# Designing a minibinder against an Oomycota OB domain-containing protein

Target sequence: MAAPRRGGSTAKAFIGQIYAALHASSRPTPTINGVDCSRLWIQGVVVETSGEGNQCTIDDGTGVLRLELKVFLKNAPPGVDARPQLGDYIMAIGPMQKGKEAAGAVRTLLAHQVVKLDAKLHREPMWFLEVIEYWTSVASTLTA

Starting binder sequence: MTEKELTEFLEKFIREGIKEIKKKENPEVEANEFLSELFDAAKDSKEKLIIAAVFRKVWKELQ

Co-folded model of the target and the binder:
């Protein structure tokens, strides 16, 4: 059995895929469809924010995931309100946070990049198409 | 209704819808609206995945 392929690029994933991968292994890096996903691209609606704005929670229709925002906010350009707000549709890129899991706890992604997206374009259905296309493309490459 | 029966029904329904959409002046706009309506009717994320997969397949088949 070969080791999982190392993804040098960012993997598009549903939150449900992330939880399924983390349930299958105690490792902090999810393996999805045979690919180690050291950096994940996720998208969803902000459904909860922390009082200080250093964390938020997103829902992508398959699950909910917390974002730790401190690194992103520290590196944000001055004069830009980069904090996600309730109802925003956003993308986030980063690794899953390493650490202790409380039973049934919402997991956390360390967001290195966050972008507020224009929700006028029906982002959830398009994101579903994008994630399906991504993993279909990965499967095609593996069989070539 | 089984997952297979649902998929077959959705494929027929989506195929007819996409055929009509491709006759329209702005097919991409109509496609986004149609897909969104299908998502609004979906019971859960599993049905959304089935809808999206079928939609993608049929869209590509019909050029």
């Amino acid at each position: 059995m070969a080791a999982p392929r190392r993804g040098g690029s960012t993997a598009k994933a549903f939150i449900g895929q992330i939880y399924a991968a983390l349930h299958a292994s105690s490792r902090p890096t999810p393996t999805i469809n045979g690919v180690d996903c050291s950096r994940l691209w996720i998208q969803g609606v902000v459904v909860e924010t922390s009082g200080e704005g250093n964390q938020c929670t997103i829902d992508d229709g398959t699950g909910v995931l917390r974002l730790e925002l401190k690194v992103f906010l520290k590196n944000a350009p001055p004069g830009v309100d980069a904090r996600p707000q309730l109802g925003d549709y956003i993308m986030a890129i980063g690794p899953m946070q390493k650490g202790k899991e409380a039973a049934g706890a919402v997991r956390t992604l360390l967001a290195h990049q966050v972008v507020k997206l224009d929700a006028k374009l029906h982002r959830e259905p398009m994101w579903f198409l994008e994630v399906i296309e991504y993993w279909t493309s990965v499967a095609s490459t593996l069989t070539a | 209704m089984t997952e297979k029966e649902l998929t077959e029904f959705l494929e027929k329904f989506i195929r007819e819808g996409i055929k009509e959409i491709k006759k329209k002046e702005n097919p991409e706009v109509e496609a986004n609206e149609f897909l969104s309506e299908l998502f609004d009717a979906a019971k859960d994320s599993k049905e959304k995945l089935i809808i999206a997969a079928v939609f993608r397949k049929v869209w590509k088949e019909l050029q």

All structures and outcomes here are computed predictions, not laboratory measurements.

## 1. Mutant K48->Q

Q: In the starting design, our first baseline, K48 on binder helix 3 forms a salt bridge with target E124 and rests against target F128. What consequence does K48->Q have for binding?

A: Predicted binding becomes much weaker, and the mutant has no reliable placement on the target. Glutamine can form hydrogen bonds but is uncharged, so it probably cannot replace lysine's pairing with E124. The baseline stays.

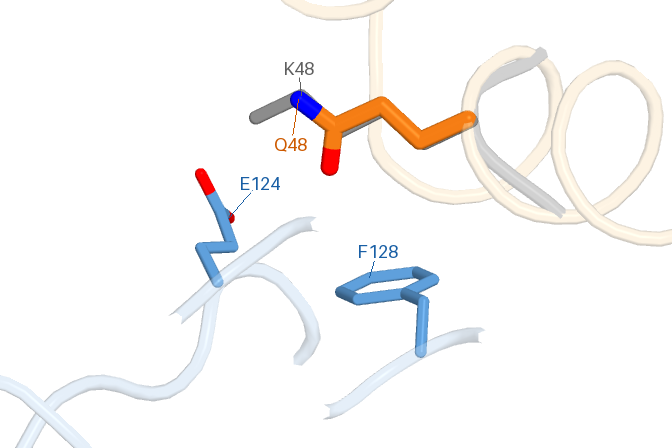
K48->Q laid onto the baseline pose, with the old side chain in gray, the new one in orange and target E124 and F128 in blue. Dashes in these pictures mark polar contacts in a single prediction; the discussion ignores those that don't recur across predictions.

## 2. Mutant K48->Y

Q: K48->Y puts an aromatic ring where the binder's lysine meets target E124 and F128. Does this mutant retain less affinity than the baseline?

A: Yes, it is predicted to retain far less, and no clear binding arrangement emerges. A ring might stack with F128, but that apparently cannot offset the added bulk and missing salt bridge. The swap is dropped.

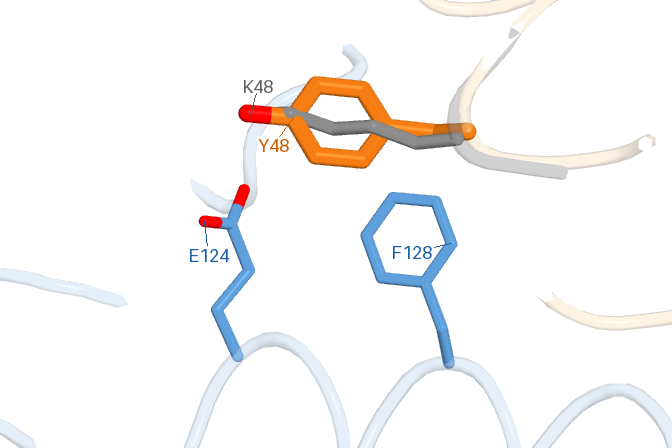
K48->Y overlaid on the baseline pose, beside target E124 and F128.

## 3. Mutant K48->L

Q: K48->L replaces the same lysine, beside target E124 and F128, with a branched hydrocarbon. Is the swap affinity-enhancing, affinity-reducing or neutral?

A: Strongly affinity-reducing in the prediction, with the binder's position left uncertain. Leucine could suit F128 but offers nothing to E124, which suggests that hydrophobic contact alone is insufficient here. K48 stays.

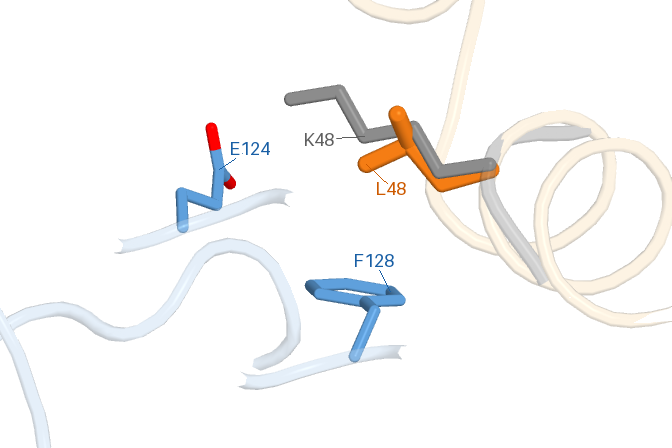
K48->L laid onto the baseline pose, with target E124 and F128.

## 4. Mutant N32->H

Q: N32, on binder helix 2, only brushes target H122 and M126. What does N32->H do to binding?

A: Modelled binding becomes much weaker, and the complex has no trustworthy arrangement. Such light contacts do not explain so large a loss, though the ring may be too bulky for the space. The baseline is unchanged.

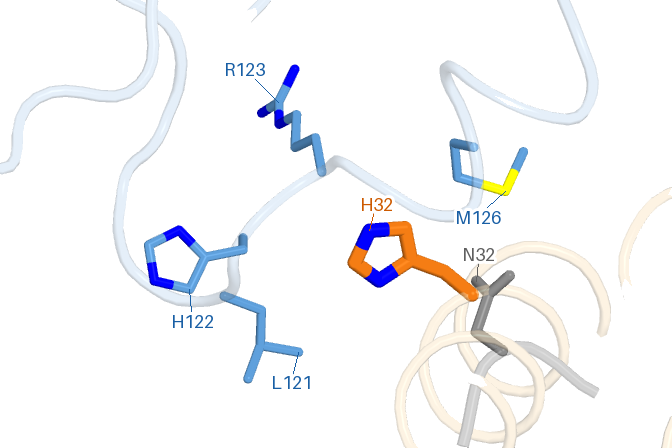
N32->H with target L121, H122, R123 and M126.

## 5. Mutant K48->R

Q: K48->R preserves the positive charge of the binder residue that pairs with target E124 and lies against target F128. Does this mutant retain less affinity than the baseline?

A: Yes, far less by prediction, and it finds no dependable pose. Charge alone seems insufficient: arginine's longer reach and broad, flat tip may not fit where lysine does. The swap is discarded.

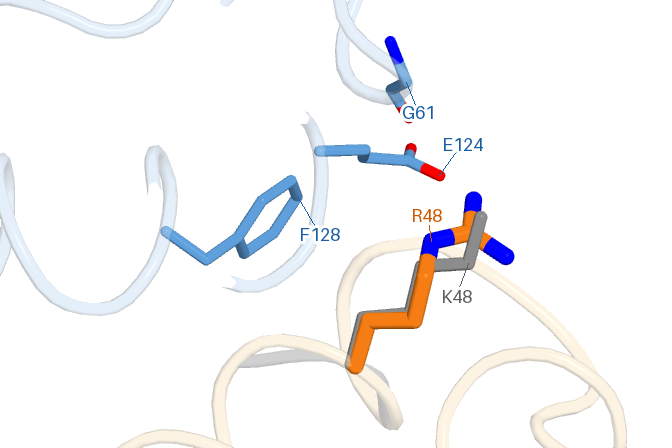
K48->R overlaid on the baseline pose, with target G61, E124 and F128.

## 6. Mutant S36->T

Q: S36, on binder helix 2, sits against target H122. Would you classify S36->T as affinity-enhancing, affinity-reducing or neutral?

A: About neutral, as computed. T36 trades the H122 contact for glancing ones with target R123 and P125, while binder A52 settles against target F128. These changes may offset each other. The baseline keeps S36.

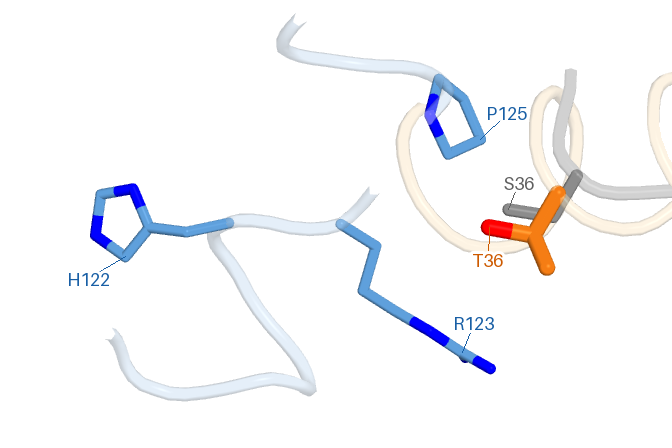
S36->T beside target H122, R123 and P125.

## 7. Mutant F39->I

Q: F39, on binder helix 2, nestles against target E124, P125 and F128. What consequence does F39->I have for binding?

A: Predicted binding becomes much weaker, with no reliable docking position. Isoleucine is hydrophobic too, but its shorter, branched shape probably cannot cover the surface that the flat ring spans. F39 stays.

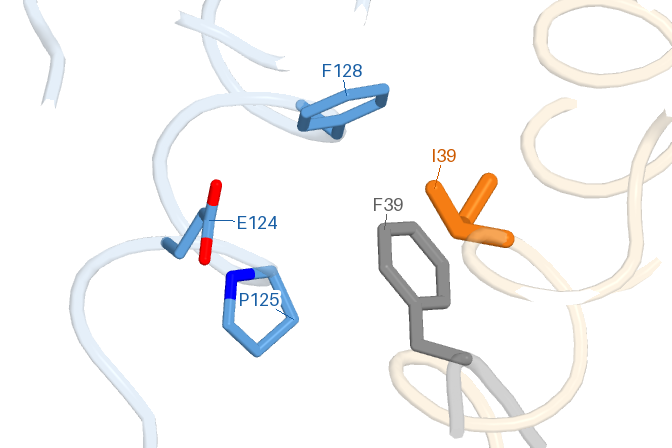
F39->I with target E124, P125 and F128.

## 8. Mutant K60->T

Q: K60, on binder helix 3, forms a salt bridge with target E133. Does the K60->T mutant hold less affinity than the baseline?

A: Yes, it is predicted to hold less. T60 makes no lasting contact with the target, and the lost charge pair is the likely cost. The swap is not kept.

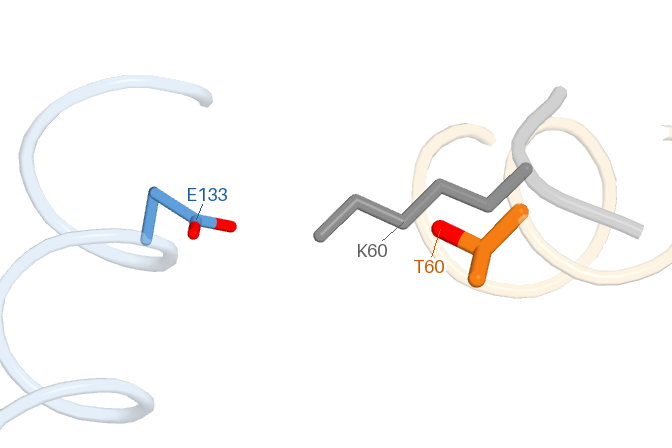
K60->T with target E133.

## 9. Mutant K48->E

Q: K48->E reverses the charge of the binder residue that touches target E124 and F128. Does the swap enhance affinity, reduce it or leave it alone?

A: It sharply reduces predicted affinity, and no well-defined complex results. Glutamate would put a negative charge beside E124, probably turning attraction into repulsion. The starting design remains the baseline.

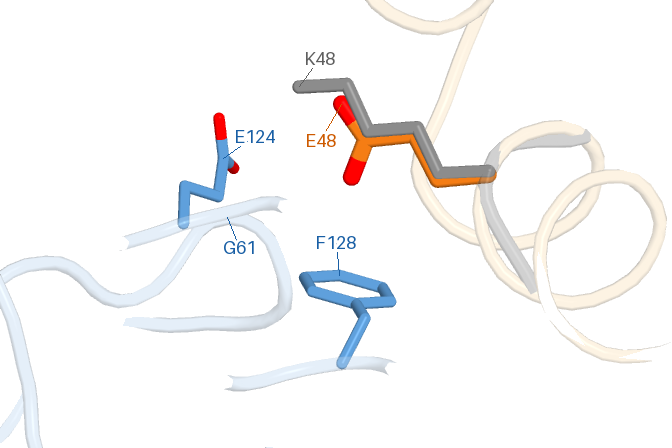
K48->E laid onto the baseline pose, with target G61, E124 and F128.

## 10. Mutant I50->M

Q: I50, on binder helix 3, has no consistent contact with the target. What does I50->M do to binding?

A: Predicted binding becomes much stronger. M50 makes no consistent contact either, but the interface grows elsewhere: binder N32 presses against target M126, binder E33 hydrogen-bonds to target H122, and binder L49 reaches target I132. The effect appears indirect, perhaps because flexible, unbranched methionine lets the binder's helices settle into a better fit. This mutant becomes the baseline.

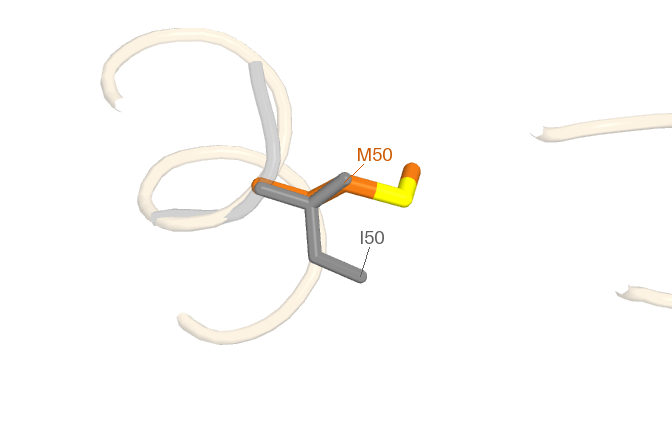
I50->M, with no target residue near enough to be drawn.

## 11. Mutant K48->M

Q: With M50 in place, binder K48 still lies against target E124 and F128 and forms its salt bridge with E124. Does the K48->M mutant retain less affinity than this baseline?

A: Yes, the computed affinity is far lower, and the binder cannot be placed with confidence. Methionine resembles lysine's long stalk without its charged tip, which suggests that the tip matters as well as the shape. The baseline stands.

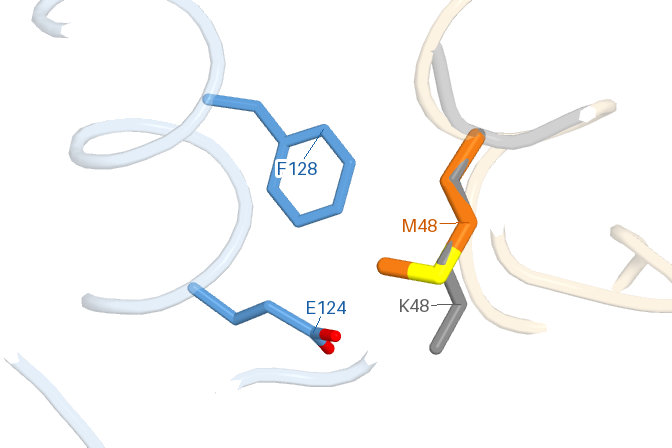
K48->M overlaid on the baseline pose, beside target E124 and F128.

## 12. Mutant F39->M

Q: F39->M puts a flexible chain in place of the binder ring that covers target E124, P125 and F128. Is it affinity-enhancing, affinity-reducing or neutral?

A: Strongly affinity-reducing by prediction, with no convincing bound arrangement. Since neither isoleucine nor methionine substitutes, this patch probably needs the breadth and rigidity of the ring. F39 is retained.

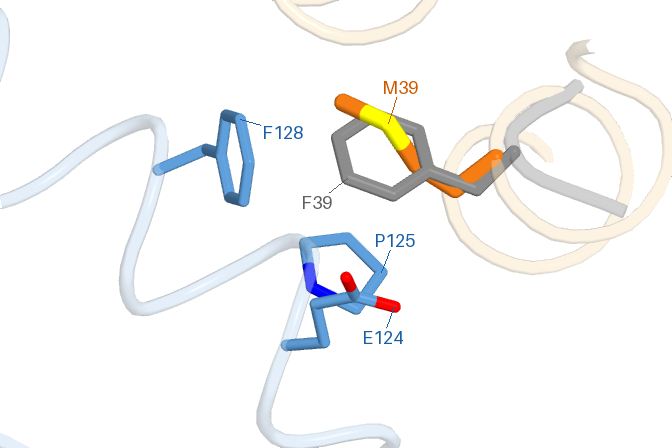
F39->M laid onto the baseline pose, with target E124, P125 and F128.

## 13. Mutant K48->R with M50 present

Q: K48->R is now made in the baseline carrying M50, where the lysine again meets target E124 and F128. What is the consequence for binding?

A: Modelled binding becomes much weaker, and the pose is again uncertain. The contacts gained elsewhere do not rescue arginine, supporting the idea that the charge must be positioned precisely. K48 stays.

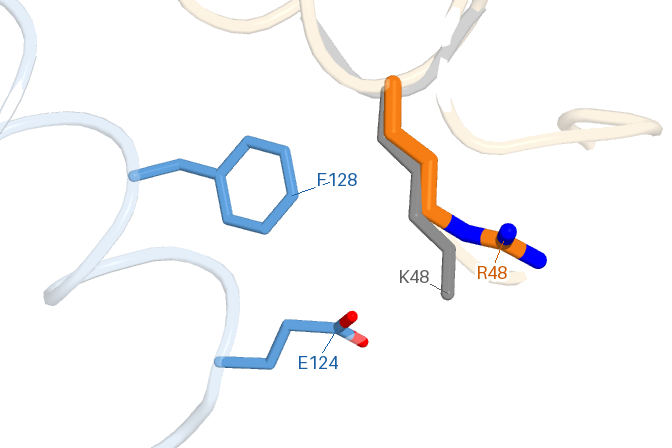
K48->R beside target E124 and F128.

## 14. Mutant R56->L

Q: R56, on binder helix 3, forms a salt bridge with target E133 and leans on target T136. Does the R56->L mutant retain less affinity than the baseline?

A: No, it is predicted to hold more. L56 gives up the salt bridge and the T136 contact and instead lies against target I132 and E133. Covering hydrophobic I132 may be worth more than a charge pair that has to compete with water. The swap joins M50 in the new baseline.

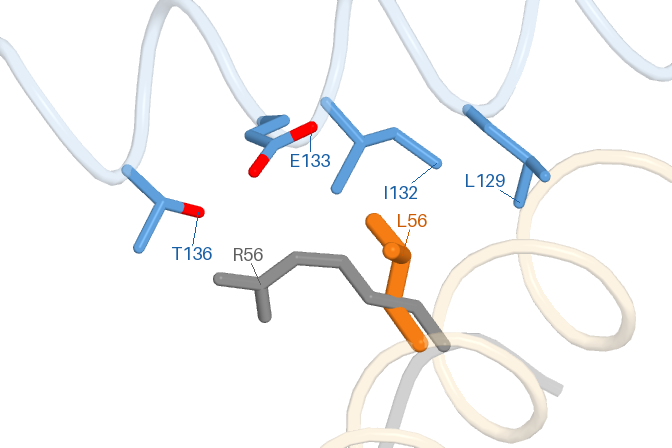
R56->L with target L129, I132, E133 and T136.

## 15. Mutant V29->E

Q: V29, on binder helix 2, makes no persistent contact with the target. Would you call V29->E affinity-enhancing, affinity-reducing or neutral?

A: Roughly neutral in the prediction. E29 does not engage the target either, so its charge probably finds nothing there to attract or repel. The swap is not carried forward.

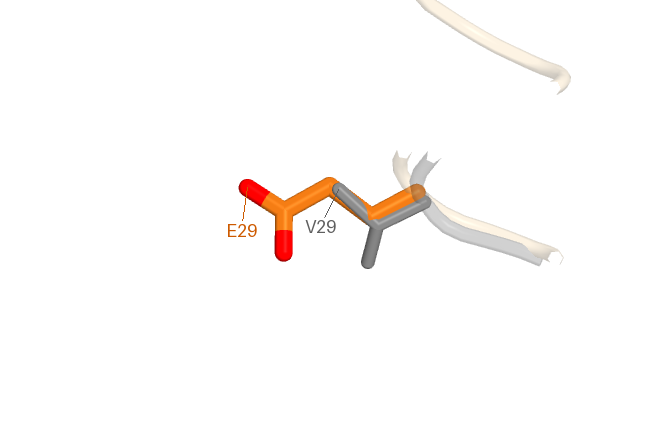
V29->E, with no target residue close enough to show.

## 16. Mutant N32->M

Q: Binder N32 now fits against target L121, H122 and M126 and hydrogen-bonds to the backbone of H122. What consequence does N32->M have for binding?

A: Predicted binding becomes weaker. M32 touches target H122, P125 and M126, but the backbone hydrogen bond is gone, as is the one from binder E33 to H122. Hydrophobic contact apparently does not repay the loss of these polar links. The baseline keeps N32.

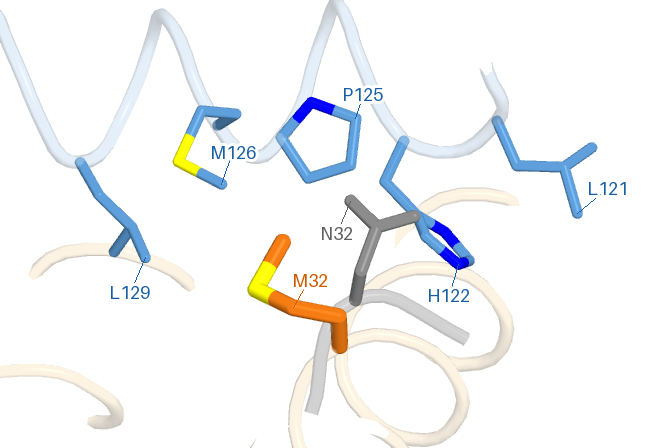
N32->M among target L121, H122, P125, M126 and L129.

## 17. Mutant S45->G

Q: S45, on binder helix 3, rests against T62 in a target loop. Does the S45->G mutant retain less affinity than the baseline?

A: No, its predicted affinity is about the same. The backbone of G45 hydrogen-bonds to that of target G61, while binder N32 loses touch with target L121. The new bond may roughly balance the lost contacts. S45 stays.

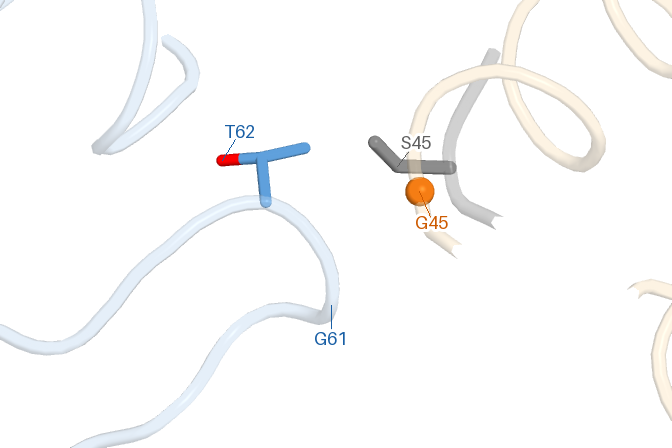
S45->G beside target G61 and T62.

## 18. Mutant S36->D

Q: Binder S36 now both touches target H122 and hydrogen-bonds to it. Is S36->D affinity-enhancing, affinity-reducing or neutral?

A: Strongly affinity-reducing, as modelled. D36 leaves H122 for a salt bridge with target R123. Binder N32 also loses its contacts with target L121 and H122, including the backbone hydrogen bond. Threonine is tolerated here in the starting design, so the likely problem is the new charge disturbing this wider network. The swap is dropped.

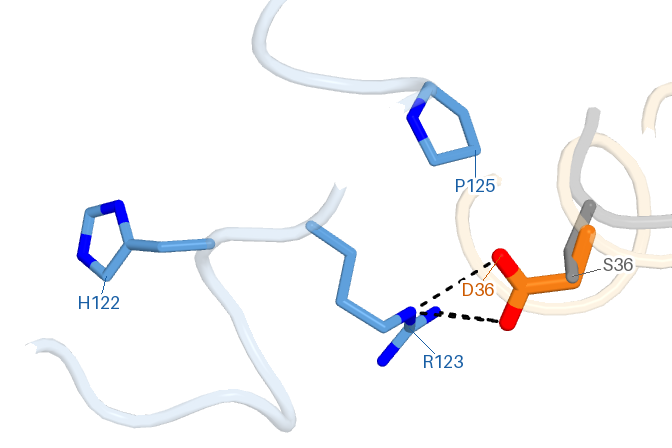
S36->D with target H122, R123 and P125.

## The resulting design

The best design carries I50->M and R56->L and is predicted to bind far better than the starting design, with a confidently modelled interface.

Final binder sequence: MTEKELTEFLEKFIREGIKEIKKKENPEVEANEFLSELFDAAKDSKEKLMIAAVFLKVWKELQ

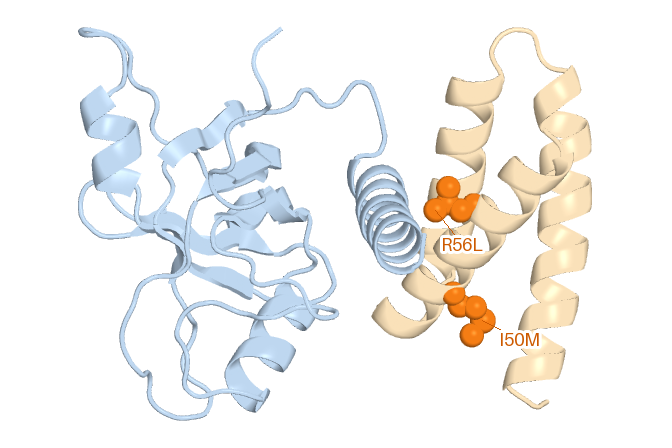
The whole final complex, with the target in pale blue, the binder in pale orange and the side chains that differ from the start as orange spheres.

## What this target wants from a binder

The predictions favor lysine at binder position 48 and phenylalanine at 39, both set against target E124 and F128. Every replacement tried at either position is very costly, even those that preserve charge or hydrophobicity.

Along that helical stretch of the target, they favor hydrophobic side chains. Binder L35, L49, A52 and F55 together cover target P125, F128, L129 and I132, with L49 also reaching F14, although none of the four is tested by a swap. At binder position 56, leucine against I132 does better than arginine paired with E133. Behind the interface, methionine at 50 is strongly favored over isoleucine, apparently by improving the fit of other residues.

Around target H122, the predictions favor hydrogen bonds from binder N32, E33 and S36. They argue against the larger histidine or methionine at 32 and against aspartate at 36. Binder K60 is preferred to threonine in the starting design, though its salt bridge is not among the final contacts. Positions 29 and 45 look more forgiving, each accepting the one swap tried with little predicted change.